Editing a nanobody against a Dictyosteliales PAS domain-containing protein

The target was a PAS domain-containing protein from Dictyosteliales: MVEISEEFCKILGYSSIQHFDESHVGNNVIWDDLVHPQIIPFTNRYAMEALVKGLRSFQRPCIFRKSNGRYLSVNLLVQFDNDYTVFKTSILQQYSEVSHDLSGEYIVREFRGKQACLELDDTFI

The starting nanobody, numbered sequentially rather than by an antibody scheme: QVQLVESGGGLVQAGGSLRLSCAASGATSSISFMTWFRQAPGKEREFVAAVEGSGDSATYLPSVKGRFTISRDNAKNTVYLQMSSLKPEDTAVYYCGGFVFSIRGGRLGPAYWGQGTQVTVSS

This is the structural model for those sequences.
């Protein structure tokens, strides 16, 4: 079960959880629908690394699409239950808004290893 | 909904090989990555391997890296775990799991689990 808090919705520019839900009616909204498309490959890799290490929580950079279509850079906390059947996400820190088009230099700097992973056949080290 | 069915478990001698299969059906396009976990009697469920839905990238528990290979056949919606150089400590029920990062209609993962398949490695 995925929990979305009132604070999460407010940070993304929705007035309430209900407003968020109404904005996505008829969709099975997945994580990739809310995340900046250029960083989607990192979503799975961070989760897979946490699973390898047996972690119940981790922090990661993320960029979300707000209700007004602009992009917001955040520090995200992800927490799993003991059996990895549910998770909770929380925004720990809001940073600045960022552009729709991210430079490769920015992506390497902020998401560390994206270029290296792709160039090294996407193997985690 | 997604259904996962494991097969290929059995009894094998140490040093032997075994190939597990996990057939996925249903709304499988939303699965972000497929996993294998295992659980031995009296122990917690342990991550074994994962592969992205695209099939481009895989990761492994350090103790199985180099011995196990996870792969995906997108045409068949099937994930495999090729196990070689098996050891008695690999004895466990192996579960296939599918992670779906859904904000509204699902849960993070694995959102879906198979029934498990027993692997027994005799010394």
């Amino acid at each position: 079960m995925v929990e979305i808090s009132e604070e999460f919705c407010k940070i993304l520019g929705y007035s309430s959880i209900q407003h968020f839900d109404e904005s996505h009616v008829g969709n099975n909204v997945i994580w990739d629908d809310l995340v900046h498309p250029q960083i989607i490959p990192f979503t799975n890799r961070y989760a897979m690394e946490a699973l390898v290490k047996g972690l119940r929580s981790f922090q990661r950079p993320c960029i979300f699409r707000k209700s007004n279509g602009r992009y917001l850079s955040v520090n995200l906390l992800v927490q799993f239950d003991n059996d990895y059947t549910v998770f909770k996400t929380s925004i720990l820190q809001q940073y600045s808004e960022v552009s729709h088009d991210l430079s490769g230099e920015y992506i390497v700097r902020e998401f560390r290893g994206k270029q290296a992973c792709l160039e090294l056949d996407d193997t985690f080290i | 909904q997604v259904q996962l069915v494991e097969s290929g478990g059995g009894l094998v001698q140490a040093g032997g090989s075994l190939r597990l299969s996990c057939a996925a059906s249903g709304a499988t396009s939303s699965i972000s990555f497929m996993t294998w976990f295992r659980q031995a009697p009296g122990k917690e469920r342990e991550f074994v391997a994962a592969v992205e839905g695209s099939g481009d990238s895989a990761t492994y528990l350090p103790s199985v890296k180099g011995r196990f290979t996870i792969s995906r056949d997108n045409a068949k919606n099937t994930v495999y775990l090729q196990m070689s150089s098996l050891k008695p400590e690999d004895t466990a029920v192996y579960y296939c799991g599918g992670f779906v990062f859904s904000i509204r209609g699902g849960r993070l993962g694995p959102a879906y689990w198979g029934q498990g398949t027993q692997v027994t490695v005799s010394s």

Every structure and binding outcome here was computed, and nothing was measured.

The first variant gave the nanobody glycine in place of Ser32, which grazed the target's Asn44, and arginine in place of Phe99, which rested on the target's Leu51. It was predicted to weaken binding and was dropped. No reliable pose emerged, perhaps because a charge suited that hydrophobic spot poorly, though the glycine may have contributed.

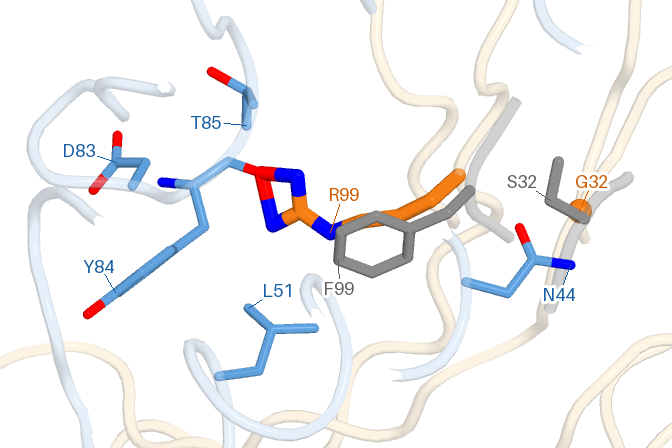
Arg99 and Gly32 with target Leu51 and Asn44, with old side chains gray, new ones orange and target residues blue. Dashes in these pictures mark polar contacts in a single prediction; the discussion ignores those that don't recur across predictions.

Next came valine in place of Ile103 and alanine in place of Arg107, both in CDR3. The isoleucine had contacted the target's Ile4, Phe20, Val29, Trp31 and Leu34, and the arginine its Thr85 and Val86. The pair was expected to help and was kept. Val103 still met Trp31 and Leu34, while Ala107 touched target Val2. Smaller side chains may have let the loop settle differently.

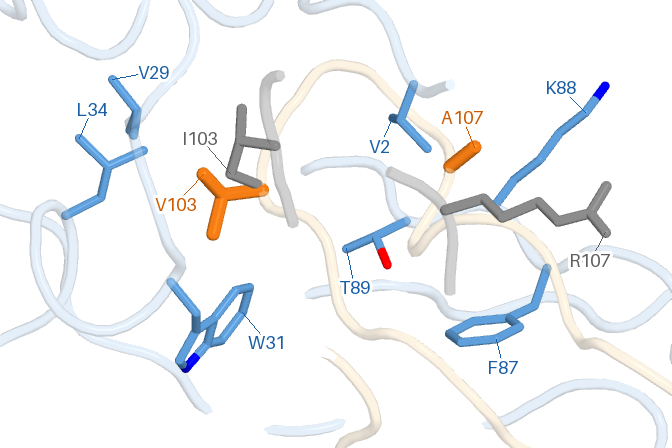
Val103 and Ala107 with target Val2, Trp31 and Leu34.

The third variant had tyrosine in place of Ser57, in CDR2, and asparagine in place of Gly109, in CDR3. The serine had brushed the target's Met48, and the glycine its Val2 and Phe87. Predicted to bind more tightly, this became the best design so far. Tyr57 lay against target Arg45 and Met48 and hydrogen-bonded to Glu49, while Asn109 hydrogen-bonded to Phe87's backbone. Both plausibly turned glancing contacts into anchors.

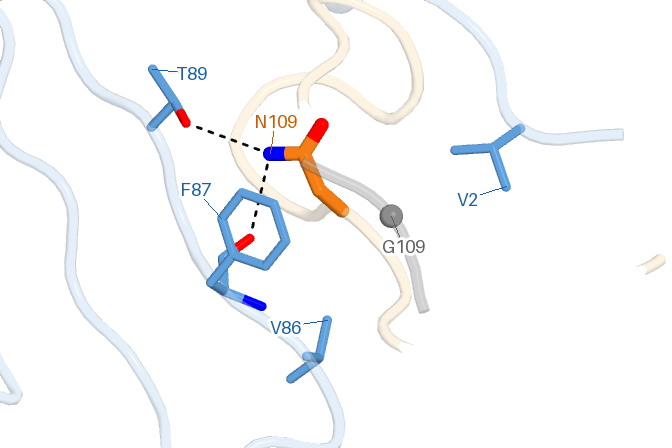
Asn109 in place of glycine, with target Val2 and Phe87.

Glycine in place of Ala50 removed a methyl group that sat against the target's Met48. The edit was predicted to be tolerated, with no clear gain, so alanine stayed. Glycine hardly reached Met48, suggesting that this small contact mattered little.

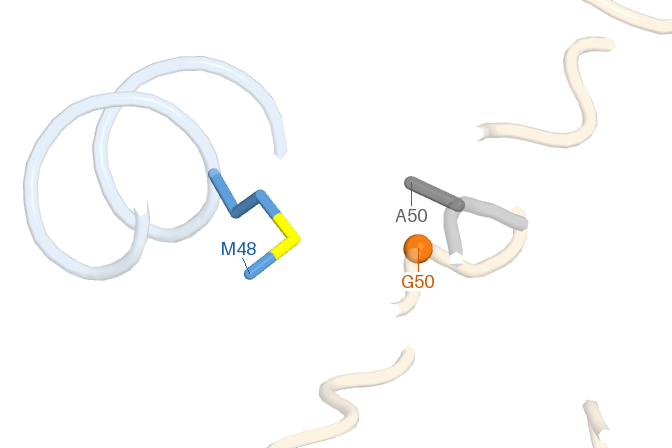
Gly50 in place of alanine, with target Met48.

Another variant combined threonine in place of Ala58, which skimmed the target's Met48, with arginine in place of Pro110, loosely beside its Thr85, Val86 and Phe87. This was predicted to be advantageous, and both edits were carried forward. Thr58 made no lasting contact, but Arg110 leaned on Thr85, and the nanobody's Val103 and Arg104 gained backbone hydrogen bonds to target Val29. Losing the rigid proline may have let CDR3 adjust.

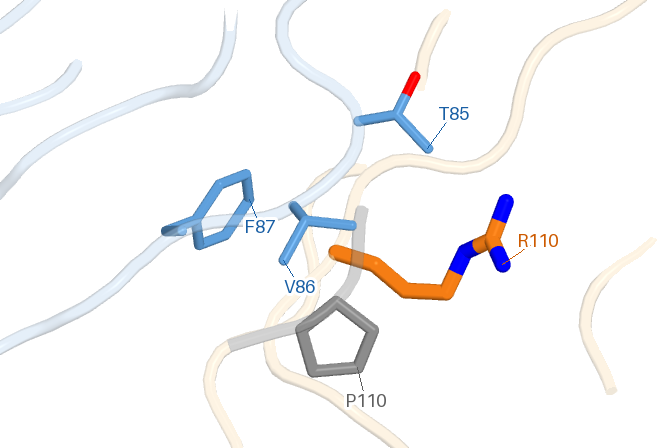
Arg110 in place of proline, with target Thr85, Val86 and Phe87.

Tyrosine in place of Glu52 was then paired with serine in place of Arg110. The glutamate had salt-bridged the target's Arg45 and touched Met48, and the arginine had met its Thr85. The variant was far less likely to bind, by the model, and was discarded. Tyr52 reached target Pro41, Asn44 and Met48, Ser110 made only faint contact, and the nanobody's Thr59 lost target Glu49. The ring may have displaced CDR2, although neither edit was tested alone.

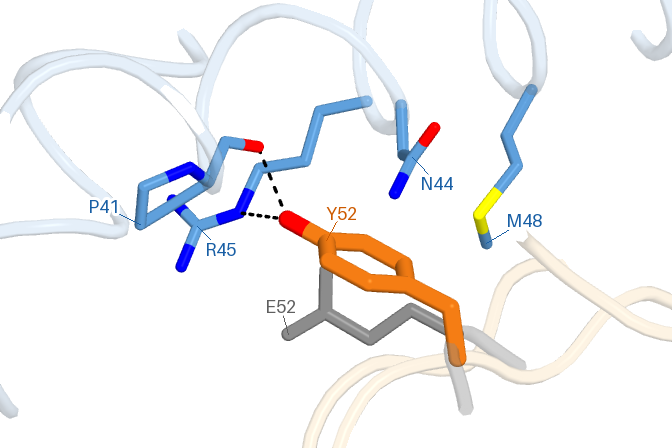
Tyr52 in place of glutamate, with target Pro41, Asn44, Arg45 and Met48.

The seventh variant had glutamine in place of Asp56, which grazed the target's Arg45, and phenylalanine in place of Asn109, which lay along its Phe87. These edits were expected to hurt and were not kept. Gln56 found no steady partner. Phe109 held the backbone bond to Phe87 and reached target Trp31, but the nanobody's Phe99 and Phe101 lost target Phe80 and Phe87, respectively, possibly through crowding.

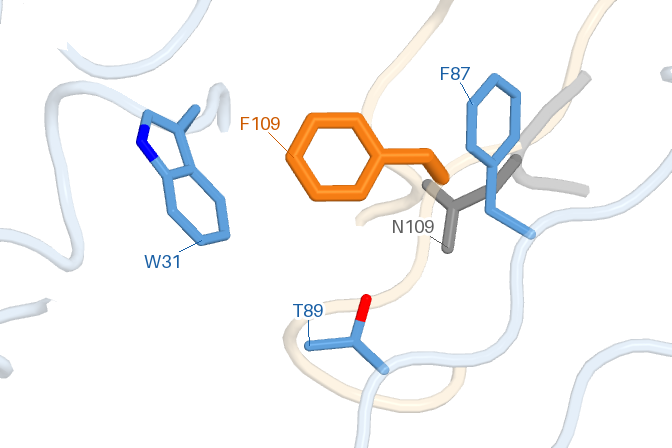
Phe109 in place of asparagine, with target Trp31 and Phe87.

Aspartate in place of Glu52 shortened the side chain that paired with the target's Arg45 and touched Met48. It was predicted to strengthen binding, giving a new best design so far. Asp52 kept Met48 but lost the salt bridge, while the nanobody's Phe101 gained target Phe80 and Val103 gained target Phe8. A shorter residue may have allowed closer hydrophobic packing, worth more than the ion pair.

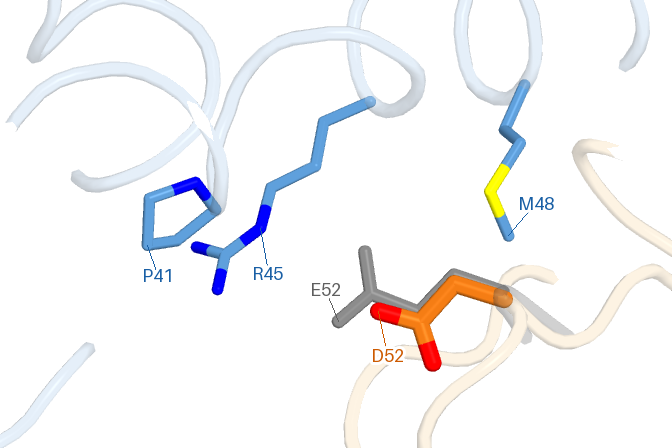
Asp52 in place of glutamate, with target Arg45 and Met48.

In CDR1, arginine went in place of Ser30, which lightly touched the target's Asn28. The variant was predicted to bind more weakly, so serine stayed. Arg30 hydrogen-bonded to Asn28, but the nanobody's Val103 lost target Phe8. The new polar contact may have come at the expense of hydrophobic packing.

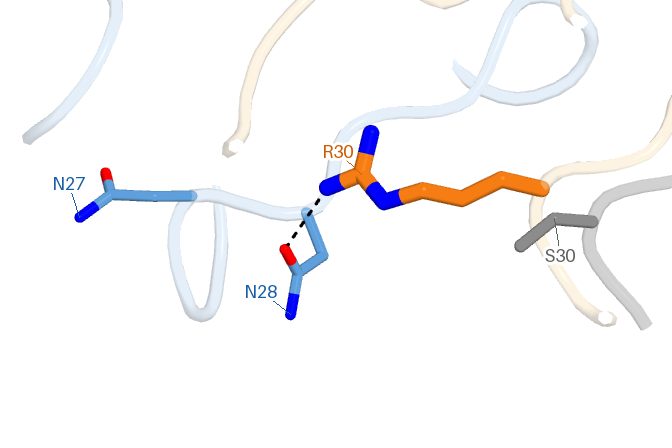
Arg30 in place of serine, with target Asn27 and Asn28.

The tenth variant had tyrosine in place of Phe33 and phenylalanine in place of Tyr57. Phe33 had covered the target's Asn44, Ala47, Met48 and Leu51, while Tyr57 had met its Arg45, Met48 and Glu49. The pair was predicted to be severely damaging and was rejected. Both rings kept their packing partners, but the hydrogen bond to Glu49 disappeared. That loss, a hydroxyl added to a largely hydrophobic patch, or both could have been responsible.

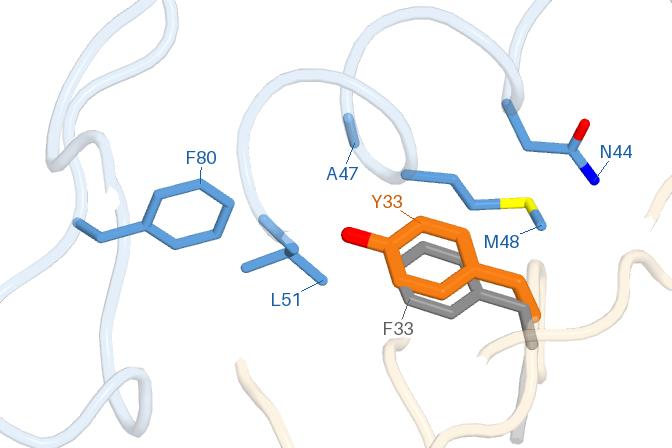
Tyr33 in place of phenylalanine, with target Asn44, Ala47, Met48 and Leu51.

Aspartate in place of Gly105 altered a CDR3 residue that hovered by the target's Met1, Val2, Asn27 and Asn28. This was expected to hurt, and glycine was retained. Asp105 had no stable contact, and the nanobody's Phe101 lost target Phe80. The loop may have needed glycine's flexibility.

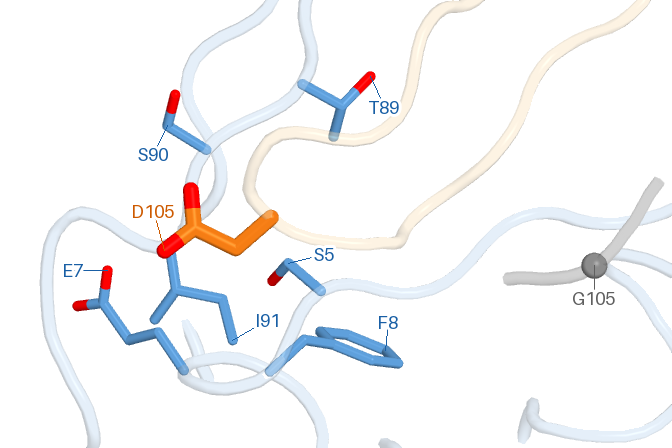
Asp105 in place of glycine, with target Ser5, Glu7 and Phe8, and the old binder laid onto the new pose.

Arginine in place of Ser30, near the target's Asn28, returned alongside glycine in place of Asn109, which touched its Val2 and Phe87. The combination was less likely to bind, by the model, and was set aside. Arg30 touched Asn28 without a hydrogen bond, and Gly109 kept only its backbone bond to Phe87. The nanobody also lost target Phe80, Phe8 and Ile4, suggesting a looser CDR3.

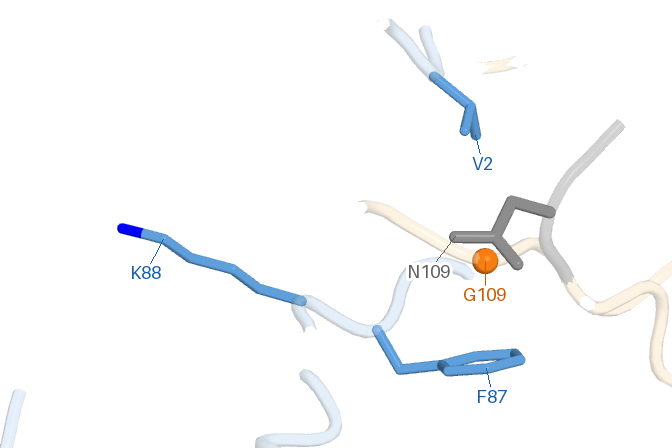
Gly109 in place of asparagine, with target Val2 and Phe87.

Then came isoleucine in place of Val51, which grazed the target's Met48, and leucine in place of Ala111, whose backbone bonded to the target's Tyr84. They were predicted to weaken binding and were dropped. Ile51 remained peripheral, while Leu111 pressed against Tyr84 and bonded to Thr85 instead. That shift may explain why the nanobody's Phe99 lost target Leu51 and Phe101 lost target Phe80.

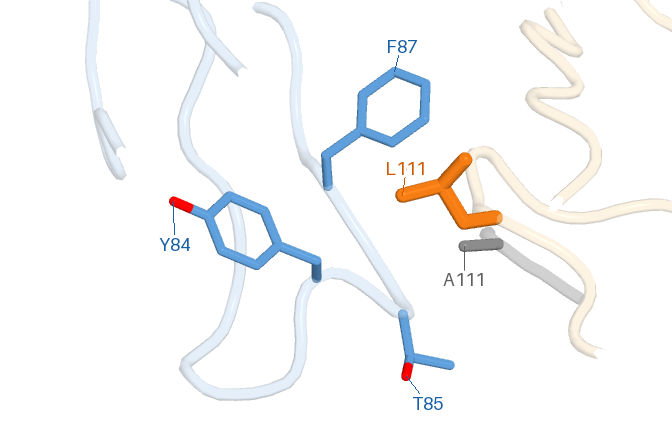
Leu111 in place of alanine, with target Tyr84 and Thr85.

Glycine in place of Asn109 was also tried alone, removing the side chain that touched the target's Val2 and hydrogen-bonded to Phe87's backbone. Predicted to bind more weakly, this variant was not kept. Of that position's contacts, only the bond between backbones survived, and the nanobody's Val103 lost its bond to target Val29. The asparagine probably helped hold the whole loop in position.

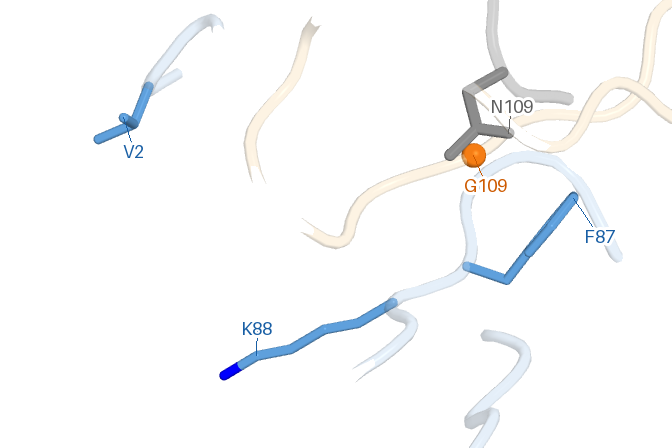
Gly109 as the sole edit, with target Val2 and Phe87.

Threonine in place of Tyr57 removed the ring that spanned the target's Arg45 and Met48 and bonded to Glu49. The edit was predicted to be damaging, so tyrosine stayed. Thr57 scarcely reached Arg45 or Met48 and made no bond to Glu49. It had a hydroxyl but apparently lacked the length to use it.

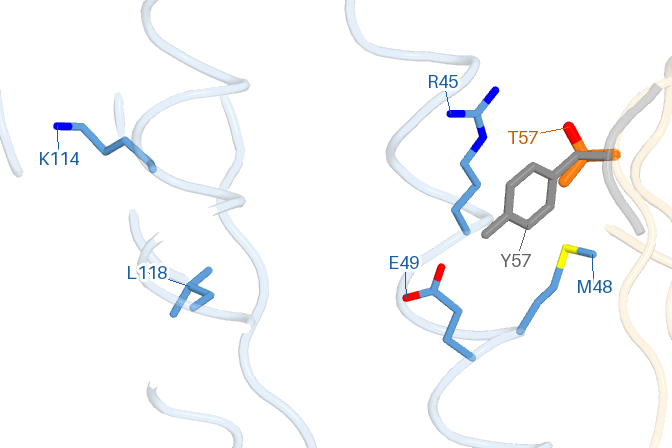
Thr57 in place of tyrosine, with target Arg45, Met48 and Glu49.

The sixteenth variant had phenylalanine in place of Asn109, at the target's Val2 and Phe87, and isoleucine in place of Ala111, at its Tyr84. It was expected to hurt badly and was discarded. The pose shifted: Phe109 touched target Phe87 and Thr89, and Ile111 touched Phe80 and Tyr84 through Phe87, but both positions lost their hydrogen bonds. Added bulk probably disrupted the backbone pairing.

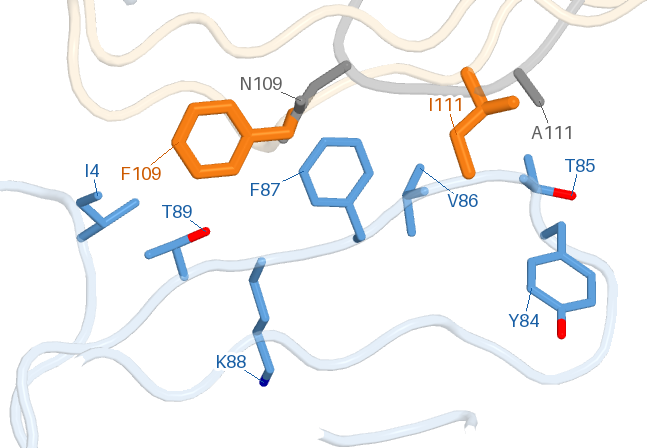
Phe109 and Ile111 with target Tyr84 through Thr89.

The overall best was the eighth variant, carrying Asp52, Tyr57, Thr58, Val103, Ala107, Asn109 and Arg110. It was far more likely to bind than the start, by the model, although its predicted interface was only moderately confident.

Its sequence: QVQLVESGGGLVQAGGSLRLSCAASGATSSISFMTWFRQAPGKEREFVAAVDGSGDYTTYLPSVKGRFTISRDNAKNTVYLQMSSLKPEDTAVYYCGGFVFSVRGGALNRAYWGQGTQVTVSS

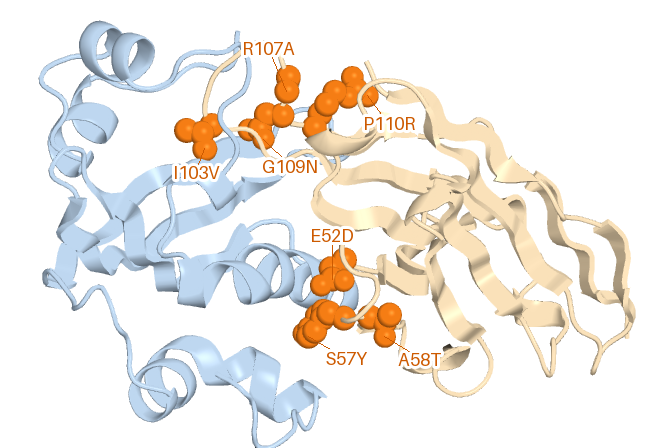
The final complex, with the target pale blue, the binder pale orange and changed side chains as orange spheres.

The predictions favored covering the target's helical Ala47, Met48, Leu51 and Val52 with hydrophobic side chains, notably the nanobody's Phe33, Phe47 and Phe99. Beside them, they favored tyrosine at nanobody position 57, reaching target Glu49, and a short aspartate at 52. In CDR3, Phe101 and Val103 met the hydrophobic patch around target Trp31, Phe80 and Phe8, while Arg104 paired with target Asp21. A flexible Gly105, a hydrogen-bonding Asn109 and a small Ala111 were preferred, the last two bonding to the backbone of target Phe87 and Tyr84.

The predictions argued against arginine at nanobody position 30, aspartate at 105, glycine at 109 and threonine at 57. Less certainly, because these came in paired edits, they disfavored a charge at 99, a hydroxyl at 33, and bulk at 52, 109 or 111. New contacts were generally not expected to help when they cost existing packing or backbone hydrogen bonds.